# Designing a nanobody against a Shewanella glutaredoxin domain-containing protein

Target: MKEDNVKKIFILCVLFAIYQNWPLFPKKYDQTNEVVLYATDWCGYCEKARVFFDKNNIAYTEFDIEKSAEGRRRYENLGGDSIPLLDINGSIIRGYNERKMAQQLYEKR

Starting nanobody, numbered sequentially along the chain: EVQLVESGGGVVQPGGSLRLSCVASRITVSDRFMAWYRQTPGNQRDWLATILPRGGTYYADSVKGRFTVSRDNAKNTVYLQMNSLRPEDTALYYCRDSDEDYWGQGTLVTVSS

In silico complex, binder last:
Amino acid sequence: MKEDNVKKIFILCVLFAIYQNWPLFPKKYDQTNEVVLYATDWCGYCEKARVFFDKNNIAYTEFDIEKSAEGRRRYENLGGDSIPLLDINGSIIRGYNERKMAQQLYEKR
Amino acid sequence: EVQLVESGGGVVQPGGSLRLSCVASRITVSDRFMAWYRQTPGNQRDWLATILPRGGTYYADSVKGRFTVSRDNAKNTVYLQMNSLRPEDTALYYCRDSDEDYWGQGTLVTVSS
Repeated sequence: MKEDNVKKIFILCVLFAIYQNWPLFPKKYDQTNEVVLYATDWCGYCEKARVFFDKNNIAYTEFDIEKSAEGRRRYENLGGDSIPLLDINGSIIRGYNERKMAQQLYEKR
Repeated sequence: EVQLVESGGGVVQPGGSLRLSCVASRITVSDRFMAWYRQTPGNQRDWLATILPRGGTYYADSVKGRFTVSRDNAKNTVYLQMNSLRPEDTALYYCRDSDEDYWGQGTLVTVSS
């Protein structure tokens, strides 16, 4: 067997090993998420949502639905049936649900 | 303008119950965030409970399980049922239309030990 063929086999094995290990880093939440939080000052689960977003470095827009006419209008147009109400990339989450929130934030724009 | 008239306050023993009423005029209570607050002298008004237009209810931790907010749309009235009352519940109780930031005059609740 020619020495060049052994080198070609070795290079392919190295490339295959690199390919198999290419995504070695833990996945992170997508930093291009569009997140809107509809909340009030007195809402305990709203505070949990704020903490979740801050802890995970997720940018969000918050509307206080008692103090903001625009926020209230948007909230009512989305059904207005729970507090908090979250719009994550167009997906509406009614109430605090960390599993659903994480699902919509994972590797999405 | 919106008018909110609270009633049902009074003197009650610890462990007792009271039902507060808030009769609204010039608004429809089922279209508004209607809330109850209370205030002791020298302190800020404390939020207690809110009822949403679609009927959801929310409570401060200090009253959860003891107080219940409800409404009667036919009478345009919001209620606060207060059970297991304690001396620290002594306060002036206010009804609020949160959307327009209107307040009633308040009704006094005294829980005497």

All structures and binding outcomes here are computed predictions, and none has been measured.

## Design 1

Q: Is D31N likely to strengthen binding?

A: No, it probably weakens it. The binder's Asp31, in CDR1, only grazes the target's Arg72, yet with asparagine there is no reliable docked position. Losing a negative charge near that arginine may matter, but so faint a contact explains little. The starting nanobody remains the current lead.

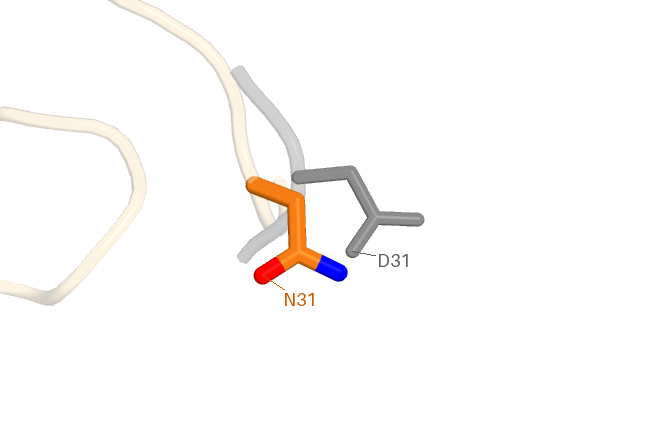
D31N, with the old side chain gray and the new one orange; target residues, blue in close-ups, are too distant to appear. These views use one predicted model apiece and draw its polar contacts as dashes; the discussion ignores those that don't recur across predictions.

## Design 2

Q: What's the verdict on T50L, P53F and Y58M in CDR2?

A: Unfavourable, with far weaker predicted binding. In the current lead, Thr50 and Tyr58 rest against the target's Trp42, and Tyr58 also packs against Ile83 and hydrogen-bonds to its backbone. Pro53 hardly reaches the target. The variant has no convincing pose, perhaps because the fit around Trp42 is disturbed.

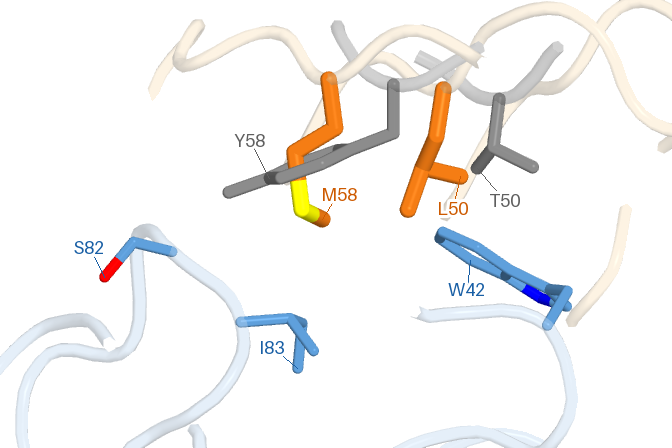
Y58M and T50L near target Trp42, Ser82 and Ile83.

## Design 3

Q: Do F33W, T50F and D99Y compromise recognition of the target?

A: Yes, predicted recognition is badly compromised. Phe33 in CDR1 normally sits against the target's Ile65, Glu66, Arg72 and Ile83, while Asp99 in CDR3 forms a salt bridge with Arg72. All three replacements add bulk, including beside target Trp42. Crowding could explain the failure to dock reliably, though no single replacement can be blamed.

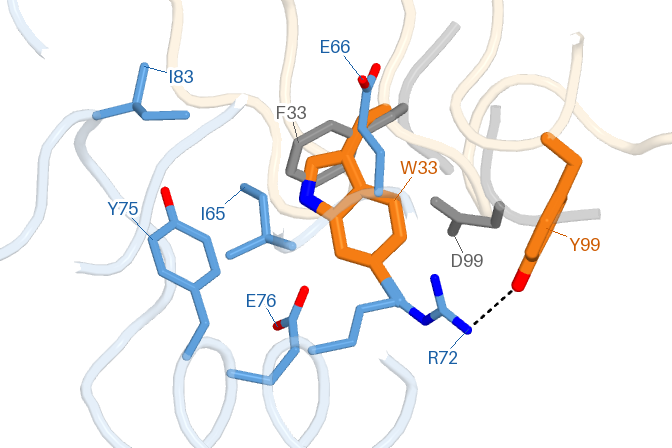
F33W and D99Y near target Ile65, Glu66, Arg72 and Ile83.

## Design 4

Q: Any binding benefit from P53I, G56L and E100D?

A: Yes, a predicted benefit, making this the current lead. In CDR2, Leu56 packs against the target's Asp81, where glycine made no lasting contact. Ile53 only brushes target Arg72 and Glu76, as proline did, and neither acid at CDR3 position 100 holds a contact. The added packing is a plausible cause, but it is not tested alone.

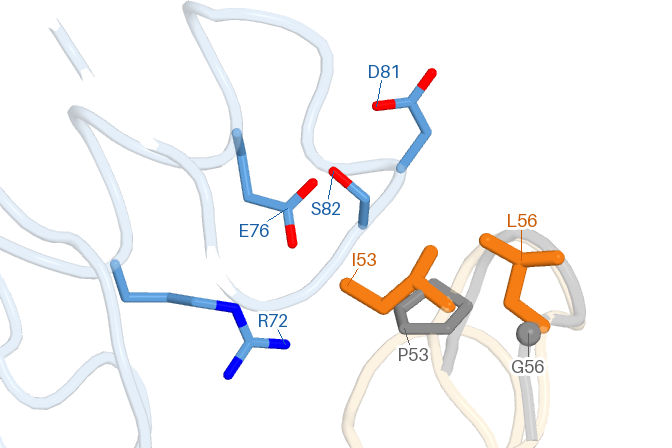
P53I and G56L near target Arg72, Glu76, Asp81 and Ser82.

## Design 5

Q: What is the expected affinity change with F33P, L56D and D99E?

A: A large decrease, and no dependable pose. Proline removes the ring at binder position 33, Asp56 brings a negative charge to where leucine met the target's Asp81, and Glu99 lengthens the salt-bridge partner of target Arg72. Lost packing and charge repulsion may both contribute.

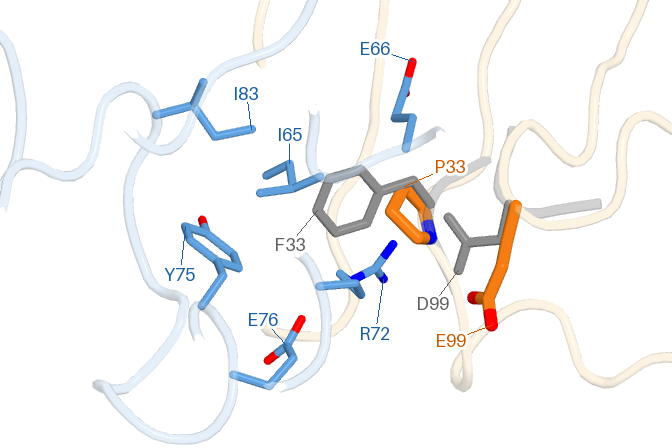
F33P and D99E laid onto the earlier pose, near target Ile65, Glu66, Arg72 and Ile83.

## Design 6

Q: Do R54Q, Y58N and S98E make the binder less effective?

A: Yes, it is predicted to be much less effective. In the current lead, Arg54 in CDR2 hydrogen-bonds to the backbone of target Gly79 and lies against Asp81, while Ser98 in CDR3 hydrogen-bonds to target Glu66. The variant cannot be placed confidently. Removing a positive charge and adding a negative one probably suits this acidic surface poorly, and the binder's Tyr58 ring is gone too.

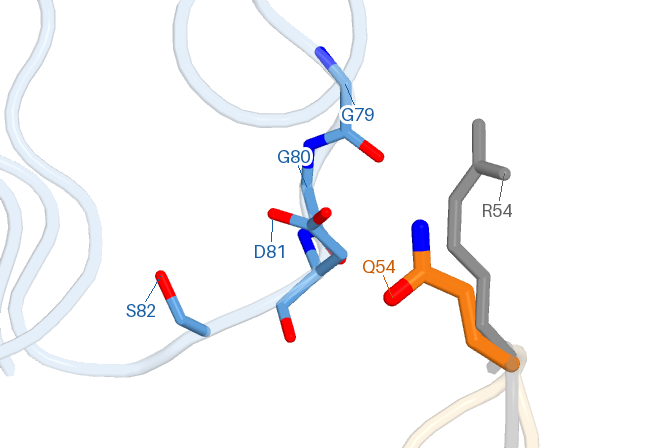
R54Q laid onto the earlier pose, near target Gly79, Gly80, Asp81 and Ser82.

## Design 7

Q: Are R54H, Y58T and D99E likely to strengthen binding?

A: No, they probably weaken it greatly, and no credible pose emerges. Histidine is shorter than arginine and mostly uncharged, and threonine cannot cover the target's Trp42 and Ile83 as tyrosine does. Either could be responsible, as could the longer acid facing target Arg72.

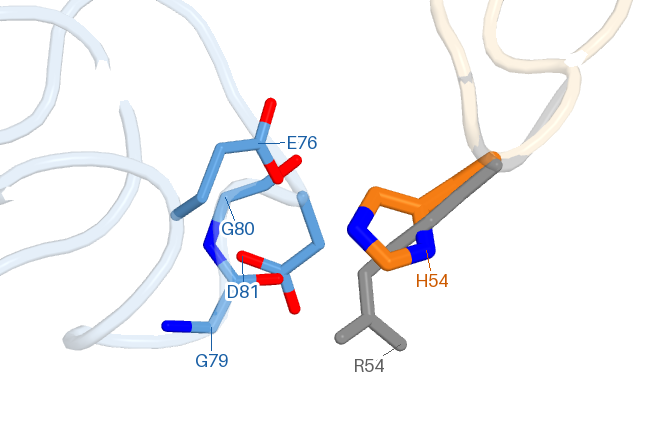
R54H laid onto the earlier pose, near target Glu76, Gly79, Gly80 and Asp81.

## Design 8

Q: What's the verdict on L56R?

A: Favourable: predicted binding improves, and this becomes the current lead. Leucine only packed against the target's Asp81. Arginine keeps that packing and adds a salt bridge and a hydrogen bond to the Asp81 backbone. Elsewhere, the binder's Arg54 gains a salt bridge with target Glu76, while Phe33 loses touch with target Ile83. A long, positive side chain appears well matched to this acidic loop.

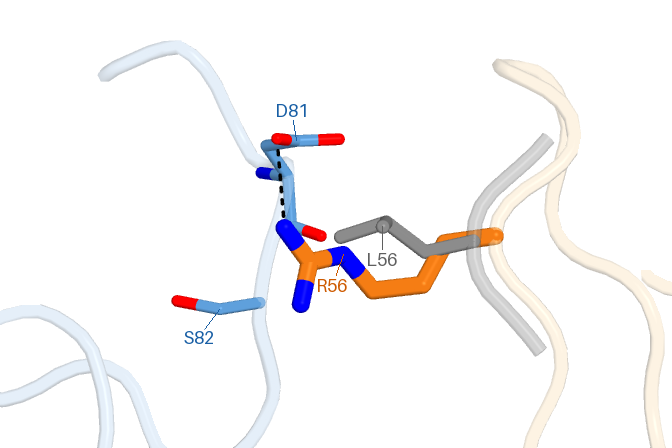
L56R beside target Asp81 and Ser82.

## Design 9

Q: Do L52I, Y58V and R96Y compromise recognition of the target?

A: Yes, severely, according to the prediction, which finds no trustworthy pose. The binder's Leu52 and Tyr58 both pack against target Ile83, and side chains that branch close to the backbone may fit there less well. Arg96 in CDR3 only skims target Glu66, so its part is unclear.

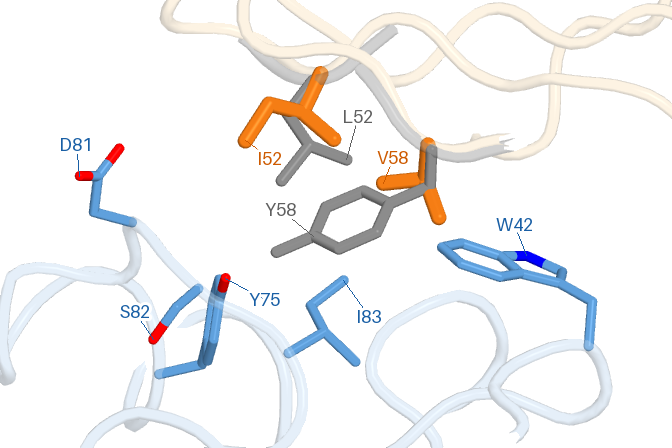
Y58V and L52I laid onto the earlier pose, near target Trp42, Tyr75 and Ile83.

## Design 10

Q: Any binding benefit from I53K, R54L and R56L?

A: None. Together they are a large predicted liability. Lys53 forms a salt bridge with the target's Glu76 but also comes close to the like-charged Arg72. The leucines merely pack against target Asp81, giving up the arginines' salt bridges and backbone hydrogen bonds. Positive charge seems better placed at binder positions 54 and 56 than at 53.

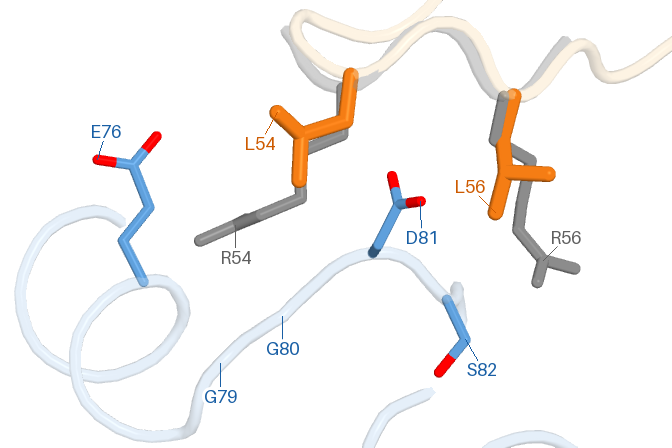
R54L and R56L near target Glu76, Gly80 and Asp81.

## Design 11

Q: What is the expected affinity change for the R54H variant?

A: A decrease. Arg54 forms a salt bridge with the target's Glu76 and a hydrogen bond to the Gly80 backbone, whereas histidine manages only a hydrogen bond to Glu76. The binder's Arg56 also loses its salt bridge with target Asp81. This isolated replacement suggests that length or positive charge matters at position 54.

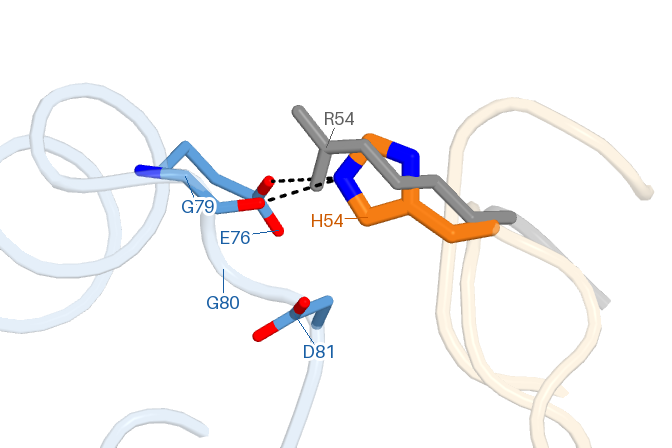
R54H near target Glu76, Gly79, Gly80 and Asp81.

## Design 12

Q: Do R54K, S98N and D99Y make the binder less effective?

A: No, it is predicted to be more effective and becomes the current lead. Lys54 stays positive but packs against target Asp81 instead of bonding to Glu76 and Gly80. Asn98 preserves serine's hydrogen bond and packing with target Glu66. Tyr99 trades the salt bridge with target Arg72 for packing against both Glu66 and Arg72.

The binder's Leu52 also gains contact with target Trp42, and Arg56 with Ser82, while Phe33 leaves Arg72. Broader packing may outweigh the lost salt bridges, though the credit cannot be divided. D99Y also appears in design 3, so that loss may have come from its companions.

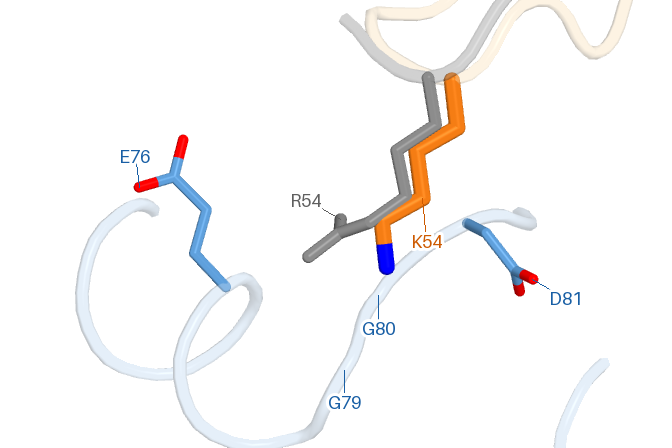
R54K near target Glu76, Gly79, Gly80 and Asp81.

## Design 13

Q: Are F33V, L52R and Y58F likely to strengthen binding?

A: No, they probably weaken it sharply, leaving the pose uncertain. Valine shrinks the binder's contact surface toward target Ile65, Glu66 and Ile83. Arginine puts a charge where leucine met the hydrophobic Trp42 and Ile83, and phenylalanine removes the hydroxyl of binder Tyr58. Any of these could contribute.

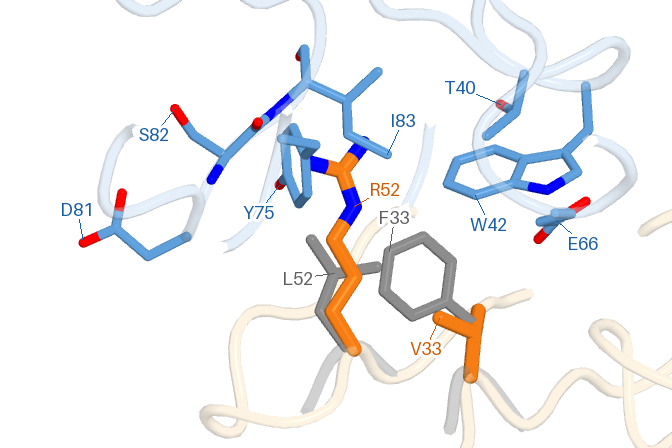
L52R and F33V laid onto the earlier pose, near target Trp42, Glu66 and Ile83.

## Design 14

Q: What's the verdict on F33Y, I53P and N98S?

A: Unfavourable, with much weaker predicted binding. Tyr33 hydrogen-bonds to the target's Glu76 and packs against Ile65, Arg72 and Tyr75, but no longer against Glu66 or Ile83. Pro53 makes no stable contact, and Ser98 touches target Glu66 without a hydrogen bond.

Although Lys54 gains a hydrogen bond to the target's Gly79 backbone, Arg56 loses its own to Asp81, Leu52 leaves Trp42, and Tyr99 leaves Glu66. The added hydroxyl may shift the binder, but the two reversions cloud that reading.

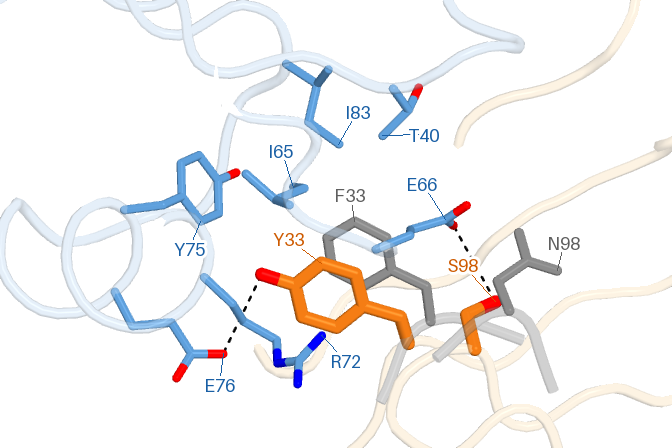
F33Y and N98S near target Ile65, Glu66, Arg72, Tyr75 and Glu76.

## Design 15

Q: Do F33A, Y58F and Y99D compromise recognition of the target?

A: Yes, modelled recognition suffers greatly, with no reliable docking. The binder loses the rings at positions 33 and 99, which both pack against target Glu66, and that probably removes much of its grip on this side. The effect of Y58F, beside target Trp42 and Ile83, cannot be separated out.

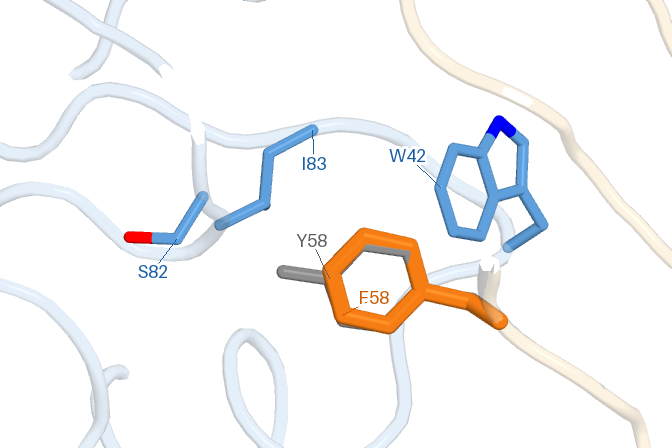
Y58F laid onto the earlier pose, near target Trp42, Ser82 and Ile83.

## Design 16

Q: Any binding benefit from F33V, R56H and N98K?

A: None. They are a major predicted liability, and the pose is unresolved. Lysine might seem to suit the target's Glu66, but it is longer than the asparagine that hydrogen-bonds there. Any advantage could be masked by losing the binder's Phe33 ring and the reach of Arg56 to target Asp81 and Ser82.

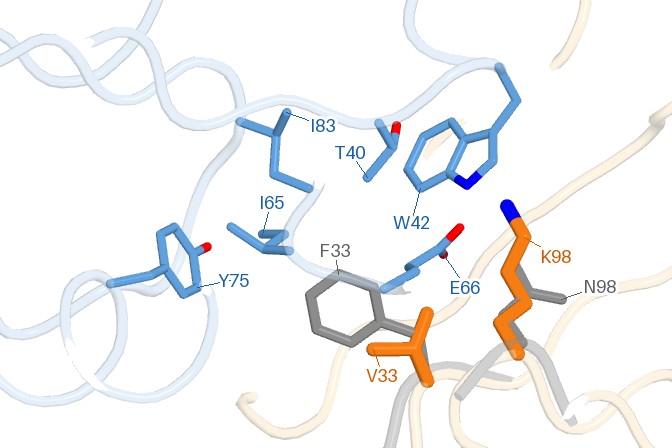
N98K and F33V laid onto the earlier pose, near target Ile65, Glu66 and Ile83.

## Design 17

Q: What is the expected affinity change for the F33I variant?

A: A large decrease. Phe33 packs against the target's Ile65, Glu66 and Ile83, and isoleucine yields no convincing complex. Because this replacement stands alone, it suggests that hydrophobicity is not enough and that the size and flat shape of phenylalanine matter.

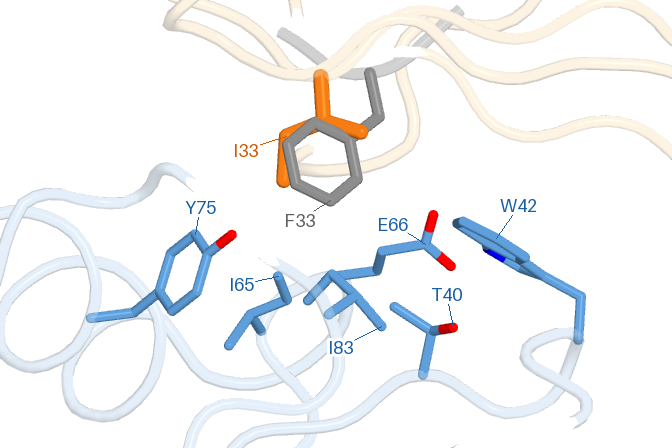
F33I near target Ile65, Glu66, Tyr75 and Ile83.

## The best design overall

Design 12 carries P53I, R54K, G56R, S98N, D99Y and E100D. It is predicted to bind far better than the starting nanobody, though confidence in its modelled interface is only moderate.

Final sequence: EVQLVESGGGVVQPGGSLRLSCVASRITVSDRFMAWYRQTPGNQRDWLATILIKGRTYYADSVKGRFTVSRDNAKNTVYLQMNSLRPEDTALYYCRDNYDDYWGQGTLVTVSS

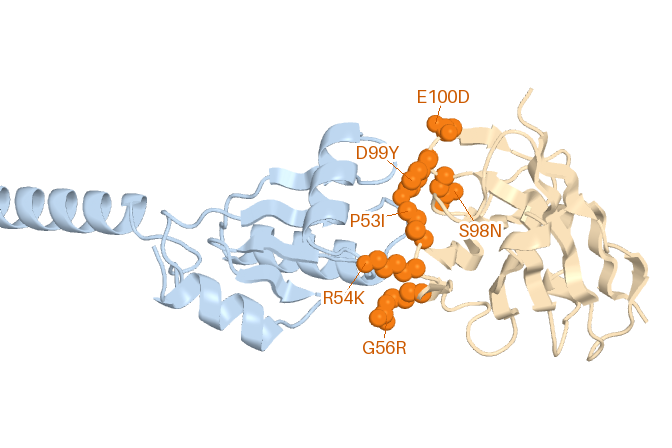
The final complex, with the target pale blue, the binder pale orange and side chains that differ from the start as orange spheres.

## What this target wants from a binder

The predictions favour hydrophobic and aromatic packing around the target's Trp42 and Ile83. The binder covers Trp42 with framework Trp47 and CDR2 Thr50, Leu52 and Tyr58, the last also hydrogen-bonding to the Ile83 backbone. Phe33 spans target Ile65, Glu66 and Ile83. Every design that replaces binder Phe33 or Tyr58 fares far worse, although only F33I is tested alone.

Near the target's Glu76 and Asp81, the predictions favour long, positive side chains: arginine at binder position 56, and lysine or arginine at 54. At target Glu66 and Arg72, they favour a small hydrogen-bonding residue at binder position 98, with the best design pairing Asn98 and Tyr99.

They argue against replacing the binder's Phe33, neutralising Asp31 or putting histidine at 54. More tentatively, since these changes come in groups, they discourage bulk at binder position 50, charge at 52, lysine at 53 beside target Arg72, and acids facing target Glu66 or Asp81.